The target is an HTH crp-type domain-containing protein from Gammaproteobacteria.

Target sequence: MIALLEDVTFSAIDTRLSKVLLAEESGIITLTHQELATKLGSAREVISRHLKRFEAYGWVSLNRGTVTLLDTEALGKIADKH

Starting antibody Fv, with its heavy (HC) and light (LC) chains each numbered sequentially: VH: DVQLVESGGGLVQPGGSLRLSCTVSGITISDDPITWVRQAPGKGLEYIGYIGPIGNARYADSVKGRFTISKDTSKNTVYLQMNSLRAEDTAVYYCARFVTSKTYLDLWGQGTLVTVSS VL: DIQMTQSPSTLSASVGDRVTITCQSSQNISNNILLSWYQQKPGKAPKLLIYWISSLASGVPSRFSGSGSGTEFTLTISSLQPDDFATYYCAGLHKNPSWTFGQGTKLEIK

Backbone model:
Amino acid sequence: MIALLEDVTFSAIDTRLSKVLLAEESGIITLTHQELATKLGSAREVISRHLKRFEAYGWVSLNRGTVTLLDTEALGKIADKH
Amino acid sequence: DVQLVESGGGLVQPGGSLRLSCTVSGITISDDPITWVRQAPGKGLEYIGYIGPIGNARYADSVKGRFTISKDTSKNTVYLQMNSLRAEDTAVYYCARFVTSKTYLDLWGQGTLVTVSS
Amino acid sequence: DIQMTQSPSTLSASVGDRVTITCQSSQNISNNILLSWYQQKPGKAPKLLIYWISSLASGVPSRFSGSGSGTEFTLTISSLQPDDFATYYCAGLHKNPSWTFGQGTKLEIK
């Protein structure tokens, strides 16, 4: 059995971002990256980088000015870390 | 010029096990999730599961607990380990590339046939 | 669980006809990026046809179109060609991620 290699370091921003994303019951977040950054007390480019990493993991899709949640189980685990 | 090639299908008895492989060829290691979809003879398509770039695997309820998806990035290969096989698992098994930003399956292998028969 | 139901299950048509295939989901598809259509010919793997409800995949002829919203989606072929006789599947993607395919619509020559 080939073991899963999951060697990812997550920051407090990842936790807070995951919580904000999961709060949207529809799974569709129409907030811009700037609006998310303002909500999280961060810079837009930091939020964009974290969102692109989530997309690279297959957890979200970034399309048409929205964030669409895909793997909500994975996001929930990150959100639970506080 | 990326291709997906499934292998490892064959005839197996109920309760048996079989491992399928999905090899990415044509030069570049794909960072996209790989999805397994099966099709029983004369039937439609059924999602089985996927494995993401960092190894997170998810499964359809019909196979959860019996099937395991893993990958070996050094060999550009995704595996489907099938245990406790039943007659209902008889199907052609496809692997397909999931393009996360587009939410579709754009590249499919040719499929490999698994027959579970006593 | 989301279920996708296609109608009709089988459709007989002639070259040149306009045909429409319907896909209905048991729950609202609220984001347009979650619905796609696939074409499959006997003995071959499925081929992506339409994504995001209405966008044509690369190399797909313009006679194919998709539309819909909410729980009802359609695939239309405006002037049927011999190459279009195949089985068509809609597919919905939902959370944690999981695909559900319609049962398929077989398009046959009349």

Every structure here is a model, and every gain, loss or lack of change is computed rather than measured.

The first mutant combined HC I54T and LC N96H. HC I54, in CDR-H2, had packed on the target's Y57 and W59, while LC N96, in CDR-L3, had hydrogen-bonded along its L70–E73 stretch. The mutant ranked far worse than the start and could not be placed reliably. Threonine probably offered less to the aromatic patch, and histidine may have fitted the neighboring stretch poorly.

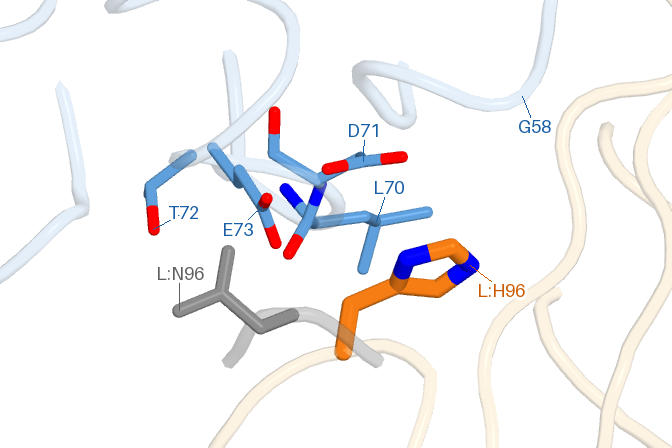
LC N96H, overlaid on the earlier pose near target L70–E73, with the old side chain gray, the new one orange and target residues blue. Here and below, any dashes link polar atoms that lie close in one sampled model; only those that persist from model to model count as bonds in the text.

HC Y50A and HC P53Y both altered CDR-H2, where the tyrosine had grazed target G58 and D71 and the proline had rested on Y57. Predicted affinity fell sharply. No dependable pose emerged, perhaps because replacing a rigid proline and removing a large ring reshaped the loop.

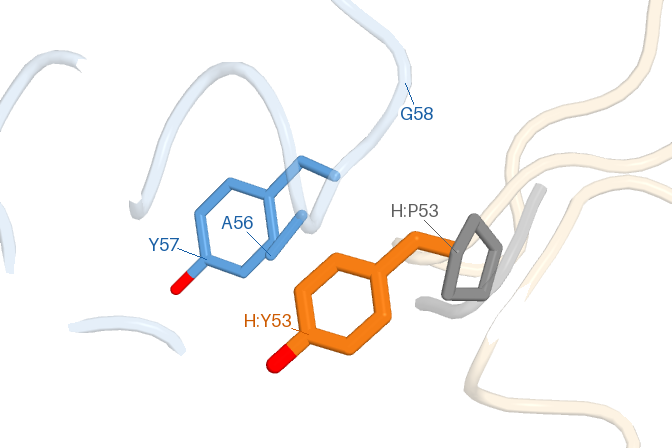
HC P53Y, overlaid on the earlier pose beside target A56, Y57 and G58.

Next came HC F98Y, at a CDR-H3 residue lying against target L70, and LC I33F, at a CDR-L1 residue lying against T68. This pair ranked far worse, with no trustworthy pose. Burying a hydroxyl near leucine could be costly, though either change might have been responsible.

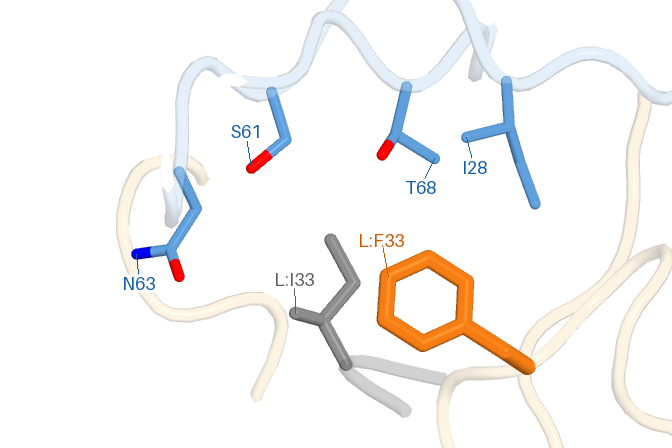
LC I33F, overlaid on the earlier pose near target I28, S61, N63 and T68.

HC R58N replaced a CDR-H2 arginine that formed salt bridges with target D71 and E73. It came with LC N31L, where the CDR-L1 asparagine had packed on target I28 and hydrogen-bonded to T68. Predicted affinity fell. HC N58 managed only a hydrogen bond to E73, and LC L31 merely brushed S26 and I28. Losing a positive charge beside acidic residues was a likely cost.

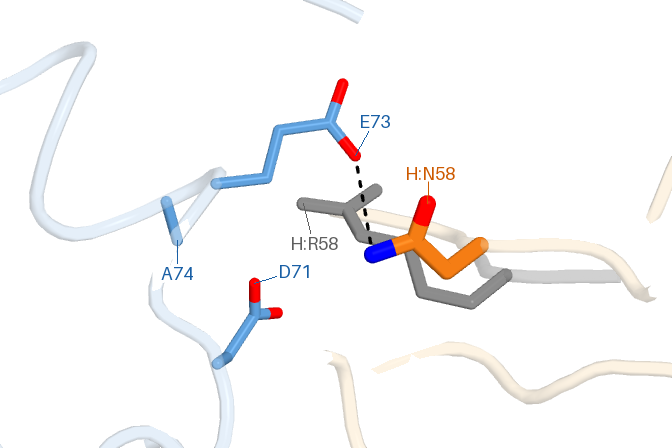
HC R58N beside target D71, E73 and A74.

HC R58T and LC N96Q changed the salt-bridging arginine and the hydrogen-bonding asparagine that shared target E73. The result ranked far worse. Its pose was too uncertain to read, but threonine cannot supply the charge, and glutamine's extra length may have misplaced the amide.

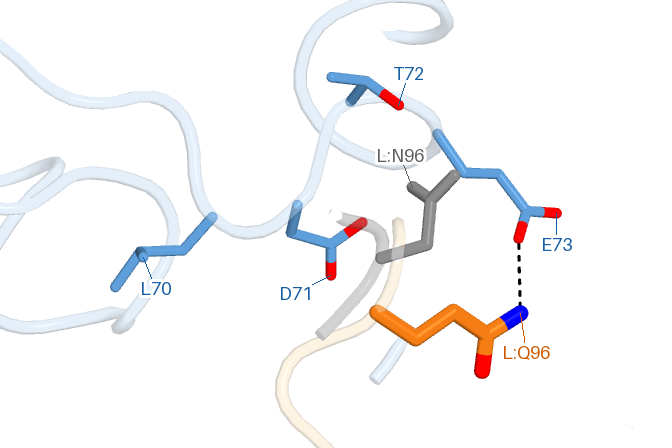
LC N96Q near target L70–E73.

LC S30Y and LC I33W enlarged CDR-L1, where the serine had skimmed target S26 and I28 and the isoleucine had packed on T68. This mutant ranked better and became the current lead. LC Y30 packed on target G27 and L69, and LC W33 on I28 and R64. The broad rings probably covered enough new surface to outweigh LC K95 losing its contacts with E25 and T72.

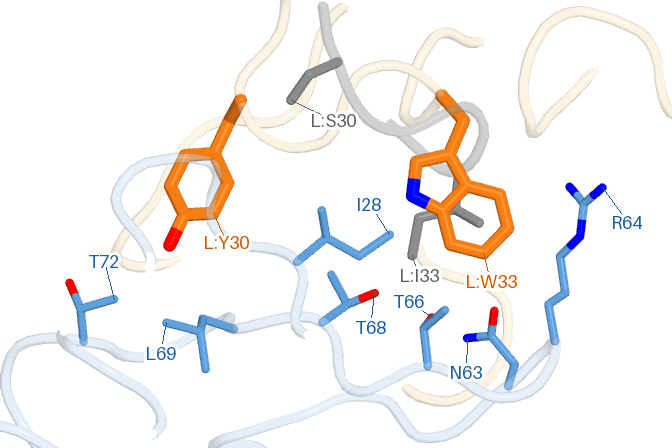
LC S30Y and LC I33W, with the old binder overlaid on the new pose, near target I28, R64, T68 and L69.

On that background, LC Y30V shrank the ring lying on target G27 and L69, while LC N96D altered the amide beside T72 and E73. Predicted affinity dropped steeply, leaving no credible pose. Valine has little reach, and aspartate may have been repelled by the target's D71 and E73.

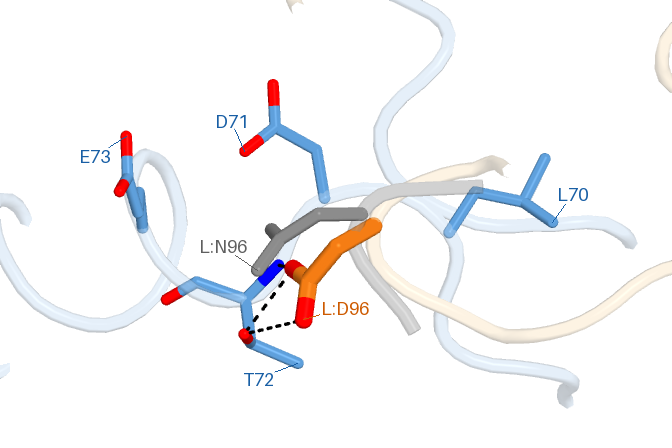
LC N96D next to target L70–E73.

HC P53S and LC Y30M replaced the rings that packed on target Y57 and G58, and on G27 and L69, respectively. The mutant ranked far below the current lead. HC S53 hydrogen-bonded to the backbone of target A56, while LC M30 found no lasting contact. That polar bond was apparently a poor trade for the packing.

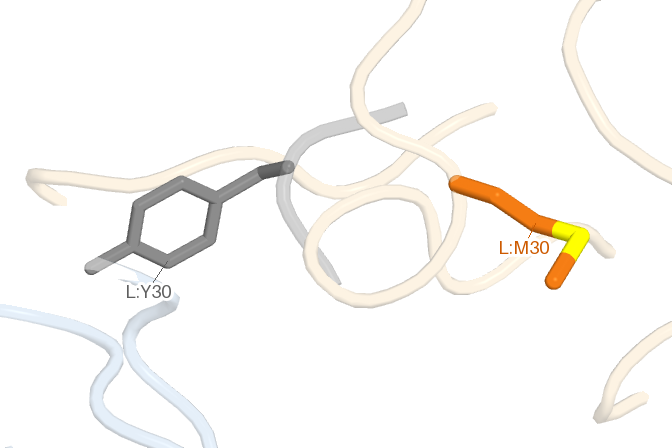
LC Y30M, with the old binder overlaid on the new pose and no target residue close enough to draw.

LC W33D and LC L34H put polar groups where tryptophan had covered target I28 and R64 and leucine had lightly touched T68. Predicted affinity fell a long way, and the complex could not be modelled with confidence. Aspartate might in principle pair with R64, but it lacks the ring's nonpolar face.

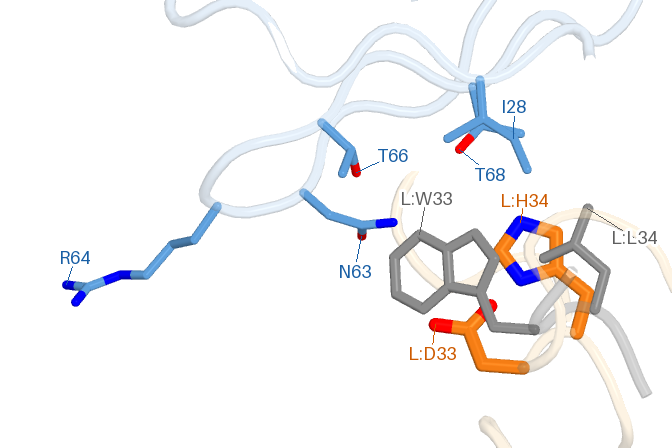
LC W33D and LC L34H near target I28, R64 and T68.

LC W52Y changed a CDR-L2 residue packed on target N63 and R64, and LC N96V changed the hydrogen-bonding partner of T72. Together they ranked far worse, without a reliable pose. Tyrosine covers less area than tryptophan and valine's side chain cannot hydrogen-bond, so both were plausible culprits.

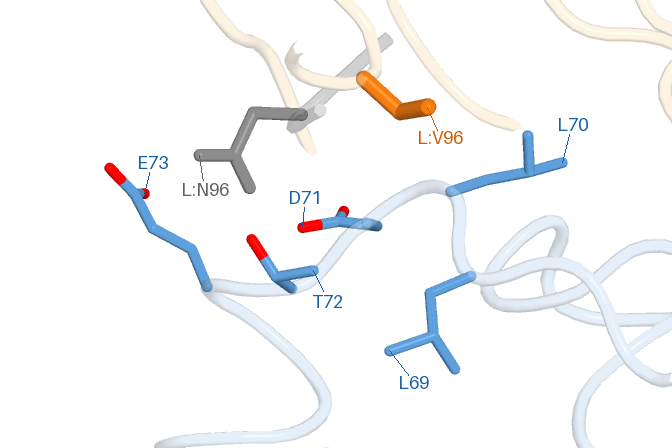
LC N96V, overlaid on the earlier pose along target L69–E73.

HC P53R replaced the proline on target Y57 and G58. Its companion, HC S101D, sat where CDR-H3 made backbone hydrogen bonds with the target strand at S61 and N63. Predicted affinity fell heavily. HC D101 preserved those bonds, while HC R53 packed on A56 instead. Lost proline packing or an acid placed near target E55 may have been the cost.

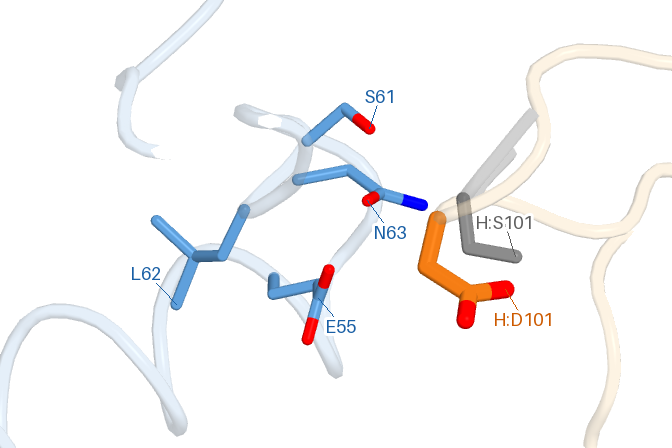
HC S101D beside target E55 and S61–N63.

HC R58G and HC F98G stripped away the side chains that engaged target D71, E73 and L70. This mutant ranked far worse and had no convincing pose. The likely cause was losing charge pairing and hydrophobic packing together, perhaps compounded by glycine's flexibility.

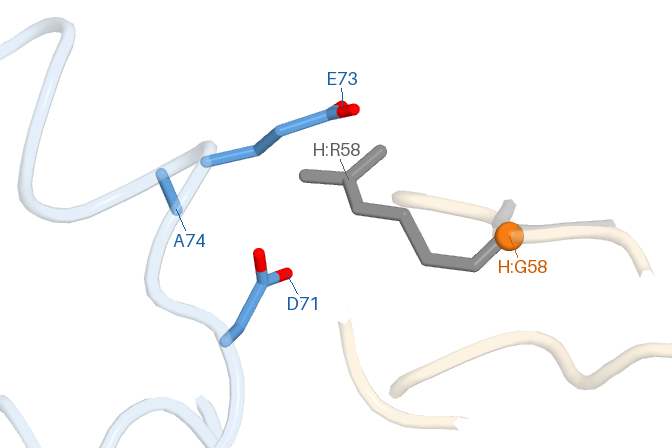
HC R58G, overlaid on the earlier pose near target D71, E73 and A74.

HC S101R and LC W52E introduced charges at the serine bonded to target S61 and N63 and the tryptophan lying on N63 and R64. Predicted affinity declined sharply. HC R101 kept only the S61 backbone bond, and LC E52 hydrogen-bonded to N63 without packing. LC Y30 and LC W33 also slipped off L69 and R64, suggesting that the disturbance had spread.

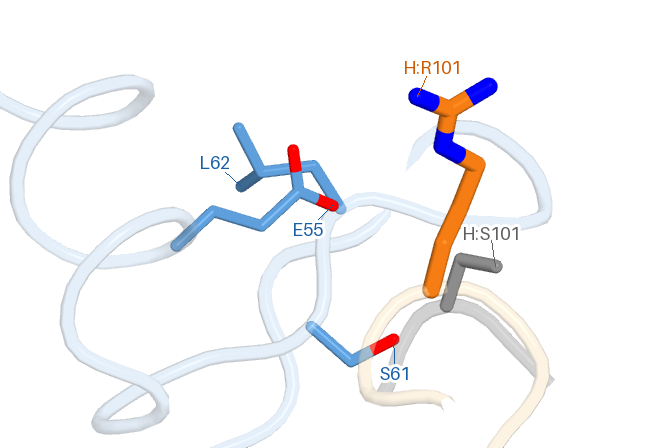
HC S101R near target E55, S61 and L62.

HC T100V changed a CDR-H3 residue whose backbone bonded to target S61, and LC N31G removed the side chain touching I28 and T68. Predicted affinity rose, making this the current lead. HC V100 kept the backbone bond and added packing on G58 and S61, plausibly because a methyl suited that spot better than a hydroxyl. LC G31 hardly touched the target but may have given its neighbors room: LC W33 now also reached T66. LC N96 lost its bonds to T72, and LC Y30 its packing on L69. Neither change was tested alone.

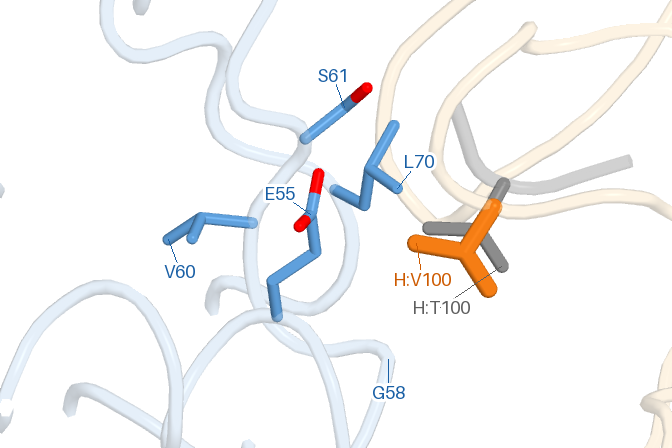
HC T100V among target G58, V60, S61 and L70.

LC W33P replaced the ring spanning target I28, R64 and T66, alongside LC I53T at a CDR-L2 position with no persistent contact. The pair ranked far worse. Neither new residue engaged the target, and LC Y30 lost its hydrogen bond to the L69 backbone. LC N96 regained its T72 bonds, which evidently did not compensate.

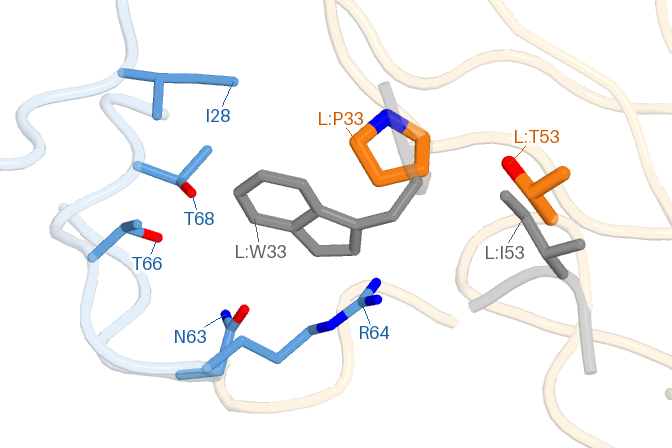
LC W33P and LC I53T near target I28, R64 and T66.

LC W33P was also paired with LC G31I, at the glycine that grazed target I28. Again predicted affinity fell steeply. LC I31 packed on S26, but LC P33 held no steady contact and the LC Y30 bond to L69 disappeared. Since both mutants shared the proline, it was the likeliest cause, through lost packing or a distorted loop.

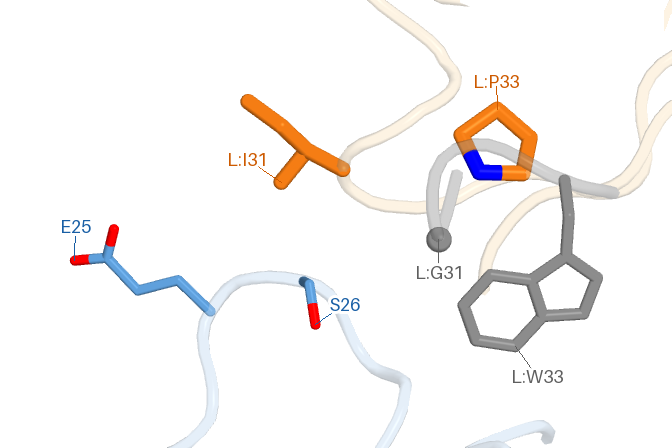
LC W33P and LC G31I, with the old binder overlaid on the new pose, near target E25 and S26.

HC N56H altered a CDR-H2 residue hydrogen-bonded to target D71. LC Y30D replaced a tyrosine that by now packed on G27, I28 and T68 and bonded to the G27 and L69 backbones. The mutant ranked far worse, and its pose shifted. HC H56 only brushed target M1, L4 and W59, while LC D30 made no stable contact. Losing anchors in both chains probably let the antibody slide.

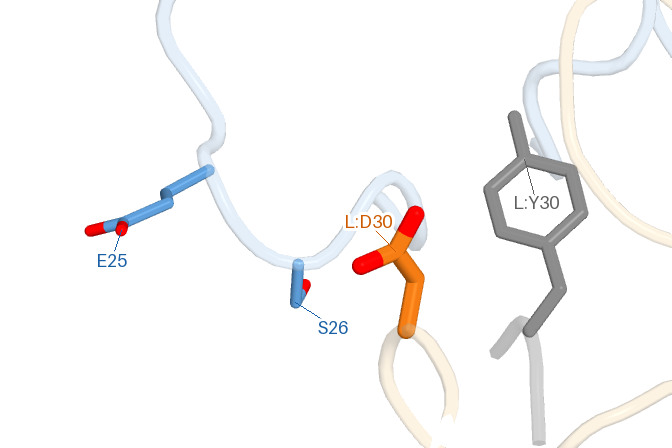
LC Y30D, with the old binder overlaid on the new pose, near target E25 and S26.

The best design carried HC T100V, LC S30Y, LC N31G and LC I33W. It ranked far better than the start, with a confidently predicted interface.

Final sequence: VH: DVQLVESGGGLVQPGGSLRLSCTVSGITISDDPITWVRQAPGKGLEYIGYIGPIGNARYADSVKGRFTISKDTSKNTVYLQMNSLRAEDTAVYYCARFVVSKTYLDLWGQGTLVTVSS VL: DIQMTQSPSTLSASVGDRVTITCQSSQNIYGNWLLSWYQQKPGKAPKLLIYWISSLASGVPSRFSGSGSGTEFTLTISSLQPDDFATYYCAGLHKNPSWTFGQGTKLEIK

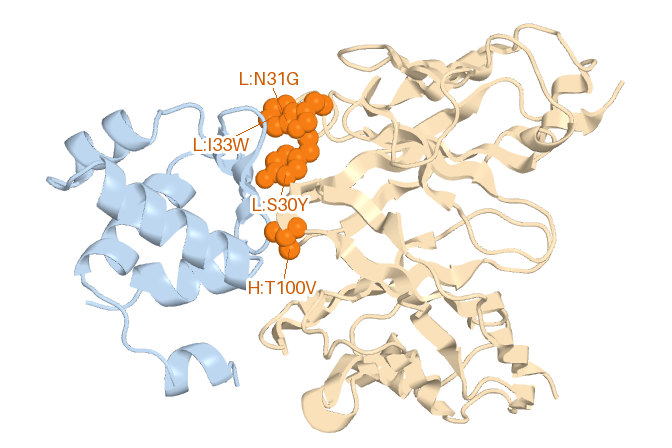
The whole final complex, with the target pale blue, the binder pale orange and side chains differing from the start as orange spheres.

For this target, the predictions favored broad aromatic coverage from the light chain: LC Y30 over target G27, I28 and T68, LC W33 over I28, R64 and T66, and LC W52 over N63 and R64, with a minimal side chain at LC 31. They favored nonpolar heavy-chain packing, with HC P53 and HC I54 at the target's Y57 patch, HC F98 on L70, and HC V100 on G58 and S61. Polar contacts completed the fit. HC R58 supplied a positive charge for target D71 and E73, HC N56 bonded to D71, and the backbones of HC V100 and HC S101 held S61. LC K95 touched E25 and T72, while the backbone of LC N96 bonded to L70.

The predictions disfavored shrinking or charging the light-chain aromatics, putting proline at LC 33, removing the HC R58 charge, charging HC 101, and replacing HC P53 or LC N96. Because all changes came in pairs, these preferences were firmest where several different mutants agreed.